Student: The target is the MD-2-related lipid-recognition domain-containing protein from Polypedilum vanderplanki: MSRWHLIFELFFLNLVFAKKAIFFYQKPQLNFDKNFLNISCDFSIYENGTKENPIEVLPEINAVFFKDVNIFTGSFSVTDVNSGQILIEQQFNICSWTKKSIFGYFLRPIIDLIENSSNFKIQCPFKKDKLMKIKQFDLKRFPFANFLPANKKRAVKITFNQGQKREEIICLVFYYMKVEINE

The starting minibinder is: DDFDVIRFYVPAGSSPKRKRRELEEAVEFIIDIAIAQGVDPDDIEVEFDDDGNAFIYIEGETMRIEVVLQED

In silico complex, binder last:
Amino acid sequence: MSRWHLIFELFFLNLVFAKKAIFFYQKPQLNFDKNFLNISCDFSIYENGTKENPIEVLPEINAVFFKDVNIFTGSFSVTDVNSGQILIEQQFNICSWTKKSIFGYFLRPIIDLIENSSNFKIQCPFKKDKLMKIKQFDLKRFPFANFLPANKKRAVKITFNQGQKREEIICLVFYYMKVEINE
Amino acid sequence: DDFDVIRFYVPAGSSPKRKRRELEEAVEFIIDIAIAQGVDPDDIEVEFDDDGNAFIYIEGETMRIEVVLQED
């Protein structure tokens, strides 16, 4: 069975029968351009989790831009940690995530989840000096969280860029694996 | 730089047959997500070209899927 069939099986089982969780085997890394924005997020909560009792929430995120963001793009990649190989790679345009974009149909559940947990809409322009708050929410509500094979260490790198030159202002790396929860 | 392409990577040395199988599976994965998001299956069109790409058409929009060999 290929890894894509296995991903399919796990996604389907998660919707109906599977009890699997995401375990961060290493604290996520967050880097950002302090001249452009401030972000606070307490990833230390994951130091208290174990494979048998993982922390299943995304902590609250607070952010404020010091400059208007009229062009906002990014990239997403998944890497298999043991081999160091990139598995999936995608670039995205946050300002044009509508149904007319390639991501409109695929990003809607993620964007809806974030907007339902926040005090703002994901739409350009993002105005300077406005506090953007994303409340803590259950990671099992991420629709793609359980489609990856269990017991494989993965790294997901997400970057966000502003402007026409795509100046990177945020880099976020999650180090996770999917684990089975006993009981 | 392409916002309308998704790249899936397979091990270096993968055969053309394996690349095609992986491409077909990637297409199935994307289609199943679209259906779960409420797209009518009858409104989804898929084309494969001779260069290892797949194209998914939904409501006049196009997504290109390609399978790339890992380096080394």

How does it sit?

Tutor: All structures and binding outcomes here are computed, not measured. The binder's first strand pairs with the target's strand at L87 and E89. Its helix lays F29, I30 and I33 against target aromatics F106, F144 and F147, while its D1 forms a salt bridge with target R166.

Student: Take A34I, I58L, E61D and Q70N together. Binder A34 grazes target F106, I58 grazes Y105, and E61 and Q70 have no steady partners. Improvement or regression?

Tutor: A predicted improvement, so this becomes the working design. The pose shifts: I34 meets target Y105, L58 meets I102 and Y105, D61 brushes S101, and N70 brushes Q85 and I86. Better hydrophobic coverage may help, but no substitution can be credited alone.

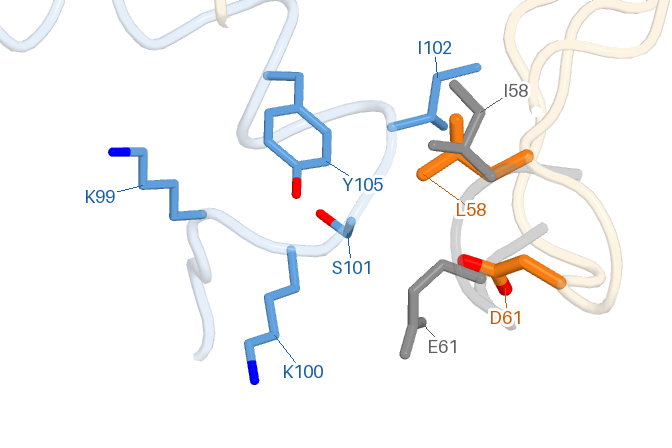
I58L and E61D near target S101, I102 and Y105, with old side chains gray, new ones orange and target residues blue. Each close-up shows one of several predicted models, with close polar atoms joined by dashes; the text counts only contacts that most of the models share.

Student: Binder F3 lies against target T73, F92, N93 and R166. Is F3W a stronger binder, weaker, or unchanged?

Tutor: Weaker, by prediction. Tryptophan keeps T73 and R166 but loses F92 and N93, suggesting that the larger ring fits poorly.

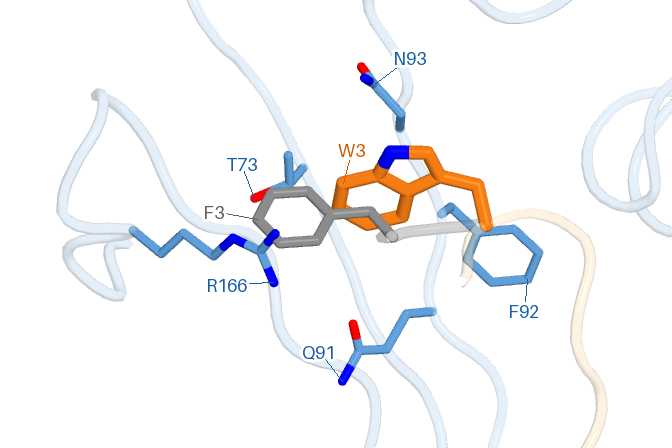
F3W beside target T73, F92, N93 and R166.

Student: What about F3A, V5Y, I6R and P11I? Besides F3's contacts, V5 skims target Q90 and F103, I6 rests on Q90, F103 and F106, and P11 skims Q85. Does the modelled complex tighten or loosen?

Tutor: Neither appreciably, and the working design stays. In a shifted pose, A3 and I11 make only glancing contact, R6 has no steady partner, and binder Y9 loses its backbone bond to target L87. Y5 reaches target F92 and F103, perhaps offsetting those losses.

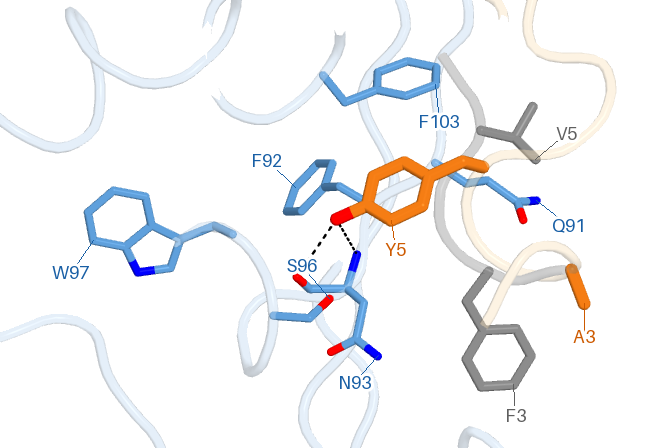
F3A and V5Y near target Q91, F92 and F103, with the old binder laid onto the new pose.

Student: Binder I34 leans on target Y105. Does I34K enhance binding?

Tutor: No, predicted binding is diminished. Lysine only grazes target I102, the pose moves, and binder I33, Q37 and V39 lose contacts. A charge probably suits this hydrophobic patch poorly.

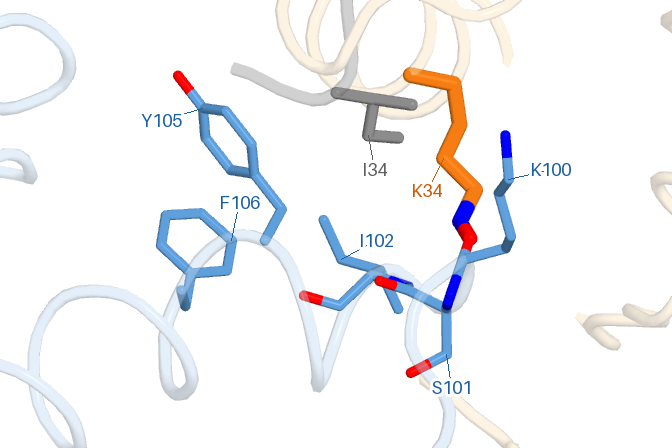
I34K near target I102, Y105 and F106.

Student: Binder Q37 touches target Y105 and P109. Is Q37N going to bind worse?

Tutor: No, it is predicted to bind better, and it joins the working design. Asparagine keeps P109 and hydrogen-bonds to Y105's backbone. The shorter side chain seems to place its amide at the right distance.

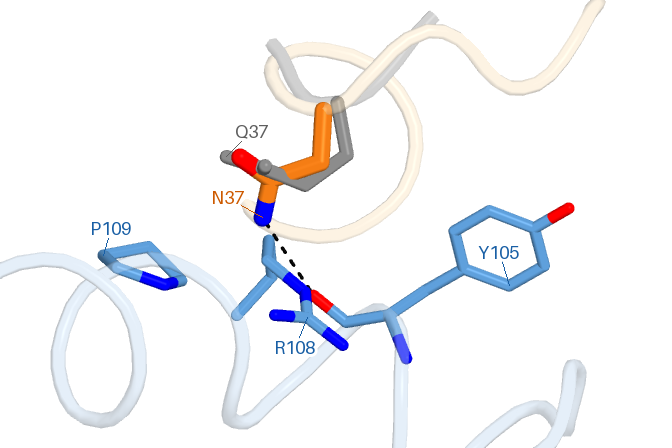
Q37N beside target Y105, R108 and P109.

Student: Consider R7K, I30F, I56R and D61V. R7 pairs with target E89 through the backbone, I30 contacts F106, and I56 contacts I102. D61 now touches S101 and I102, hydrogen-bonding to the latter's backbone. How would the interaction change?

Tutor: The model has it weakening greatly. K7 and F30 keep their partners, but R56 scarcely reaches I102, V61 cannot make aspartate's hydrogen bond, and binder F29 loses target F144. Disruption around I102 is a plausible cause, though not an isolated one.

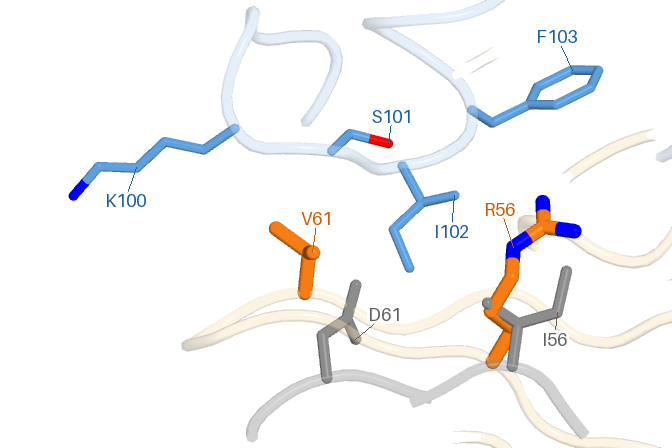
D61V and I56R near target S101, I102 and F103.

Student: Binder E25 has no steady target contact. Is E25R an improvement or a regression?

Tutor: A computed improvement, which is carried forward. Arginine lies against target F147 and hydrogen-bonds to its backbone, while binder A26 gains F147, and I6 and F8 gain F144. Its long, hydrogen-donating side chain likely secures this edge of the interface.

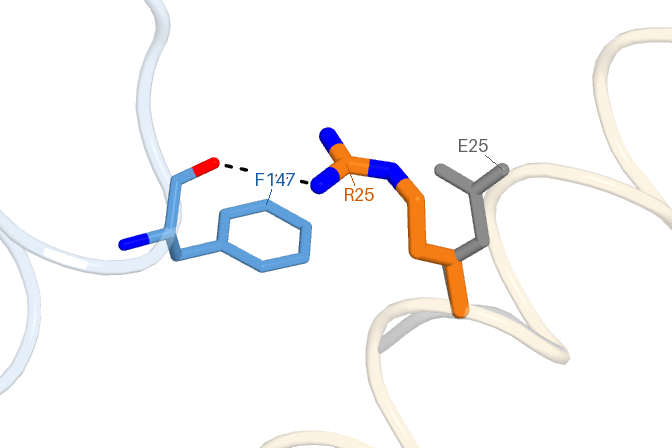
E25R beside target F147.

Student: Binder E22, in the helix, just brushes target F147. Where does E22P fall: stronger, weaker or unchanged?

Tutor: Far weaker in the prediction. P22 makes no steady contact. Despite gains elsewhere, binder R25 loses its hydrogen bond, and I6 and F8 lose target F144. Proline lacks a backbone NH and may distort the helix.

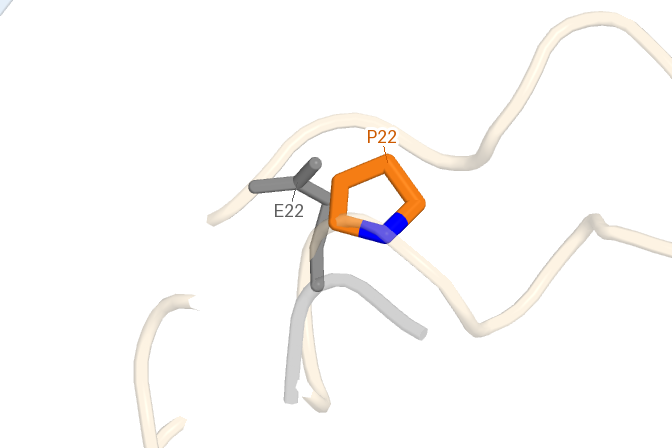
E22P, with the old binder laid onto the new pose and no target residue close enough to draw.

Student: Binder I56 rests against target I102. Does I56L tighten or loosen things?

Tutor: Neither; modelled binding is about the same, so I56 stays. Leucine touches I102 more lightly, but similar size and hydrophobicity apparently suffice.

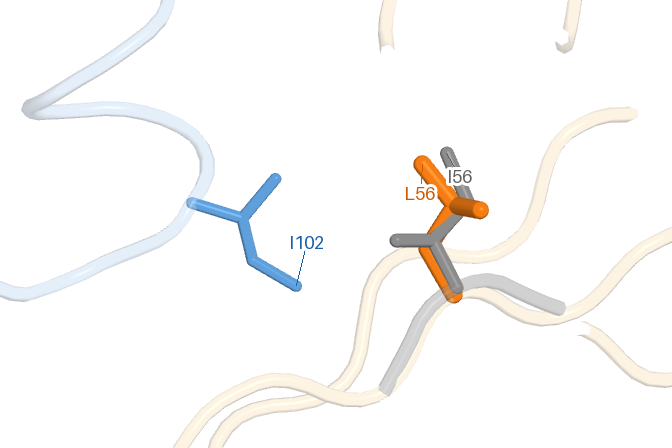
I56L beside target I102.

Student: Binder Y9 covers target I86 and L87, pairs with L87's backbone and hydrogen-bonds to E89. Is binding enhanced by Y9G?

Tutor: No, it is expected to fall. The backbone pairing survives, but the side-chain contacts vanish, and binder F8, A26 and F29 each lose contact too. Tyrosine evidently supplies more than strand pairing.

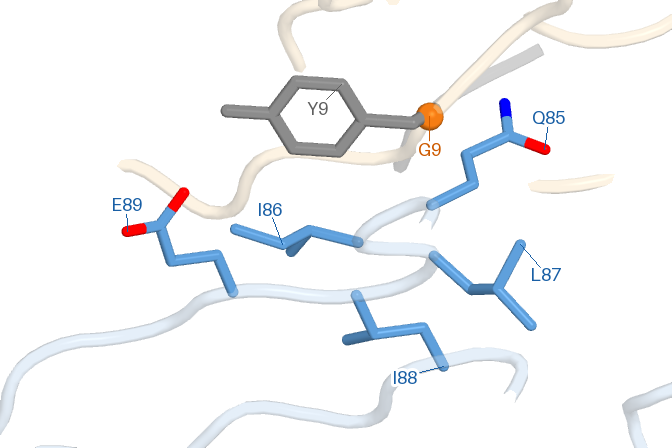
Y9G beside target I86, L87 and E89.

Student: Binder I30 sits against target F106. Will I30W bind worse?

Tutor: Yes, worse in the model. Tryptophan retains F106, but binder I34 loses it and N37 loses target P109. The double ring may displace its helix neighbours.

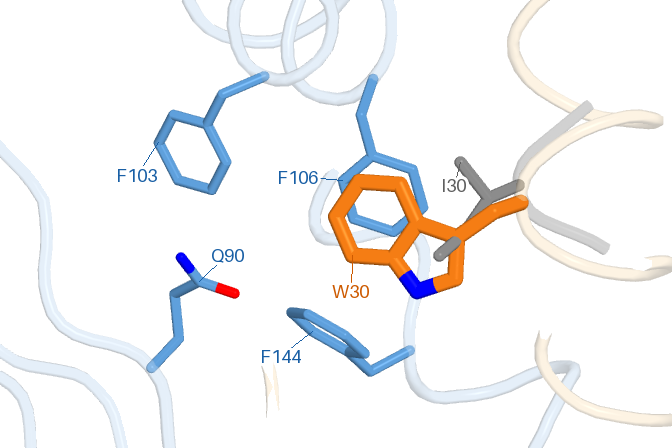
I30W near target F103, F106 and F144.

Student: Binder I6 contacts target Q90 and F144. What would I6Y do to the interaction?

Tutor: It is predicted to weaken it. Tyrosine adds target F103 and F106, yet binder A26 loses F147 and F29 loses N146. The ring's own gains may come at the helix's expense.

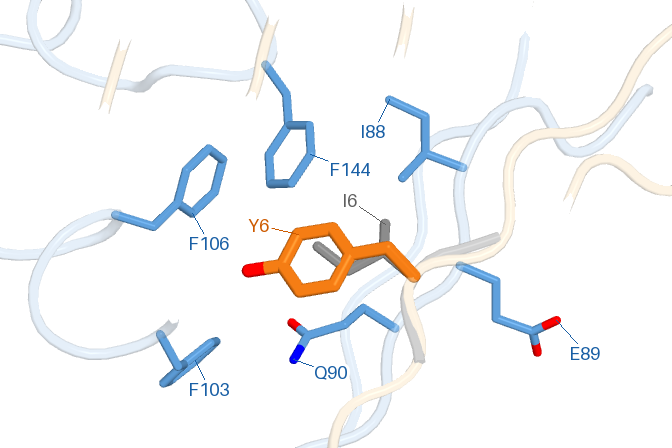
I6Y among target Q90, F103, F106 and F144.

Student: Binder V5 lightly touches target E89, Q90 and Q91. Is V5I a step forward or back?

Tutor: Neither; it is predicted to perform on par, and V5 stays. I5 shows a backbone hydrogen bond to Q90, but its extra carbon appears to add little.

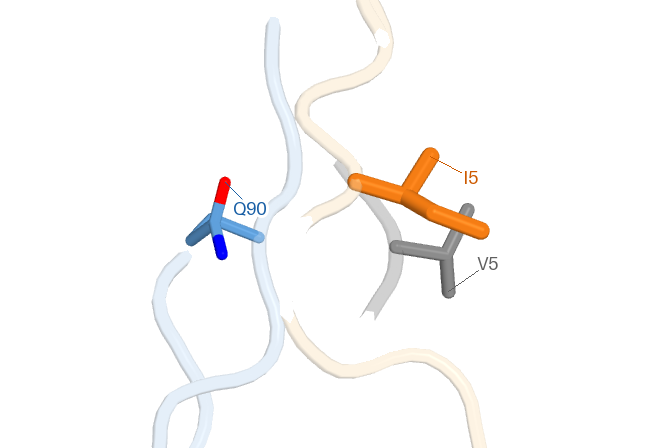
V5I beside target Q90.

Student: Take F3M, F8W, Y9R and F29L. F3 and Y9 sit much as described; F8 contacts target I88, F144 and F147; F29 contacts F106, P143, F144, N146 and F147. Stronger, weaker or unchanged?

Tutor: Much weaker, as computed. M3 loses R166, W8 keeps only I88, and L29 keeps only F144 and F147. R9 forms a salt bridge with E89, but binder D1's salt bridge and R25's backbone bond to F147 disappear. Thinner aromatic packing probably matters, though the blame cannot be divided.

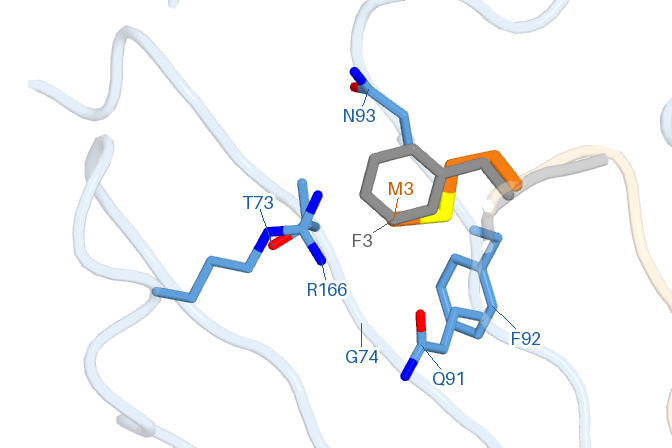
F3M near target T73, F92, N93 and R166.

Student: Returning to binder I30, against target F106, does I30Y tighten or loosen the complex?

Tutor: Neither, by prediction, so I30 stays. Tyrosine keeps F106 and adds target I102, while binder D1 loses its salt bridge. A single ring seems tolerable here, without net benefit.

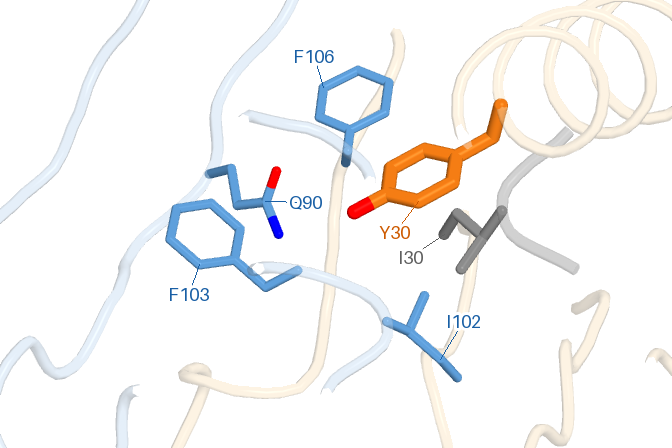
I30Y near target I102, F103 and F106.

Student: Which design is best overall?

Tutor: The one carrying A34I, I58L, E61D, Q70N, Q37N and E25R, predicted to bind far better than the start, with a confidently modelled interface: DDFDVIRFYVPAGSSPKRKRRELERAVEFIIDIIIANGVDPDDIEVEFDDDGNAFIYLEGDTMRIEVVLNED

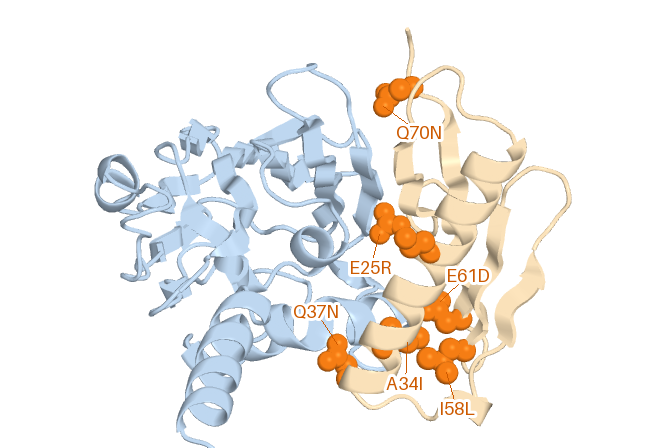
The final complex, with the target pale blue, the binder pale orange and side chains that differ from the start as orange spheres.

Student: What does this target want from a binder?

Tutor: The predictions favor strand pairing through binder positions 7 and 9, with tyrosine at 9 and phenylalanine at 3. Binder F8 and F29 cover the target's aromatic patch around F144 and F147, while aliphatic side chains at 6, 30, 34, 56 and 58 meet F144, F106, Y105 and I102. Around these, arginine at 25 and asparagine at 37 hydrogen-bond to the target's backbone, as does aspartate at 61, whose separate worth is untested.

They disfavor tryptophan at 3 or 30, tyrosine at 6, glycine at 9, proline at 22 and lysine at 34. A side chain's extra contacts are no guarantee of better predicted binding when its neighbours lose theirs.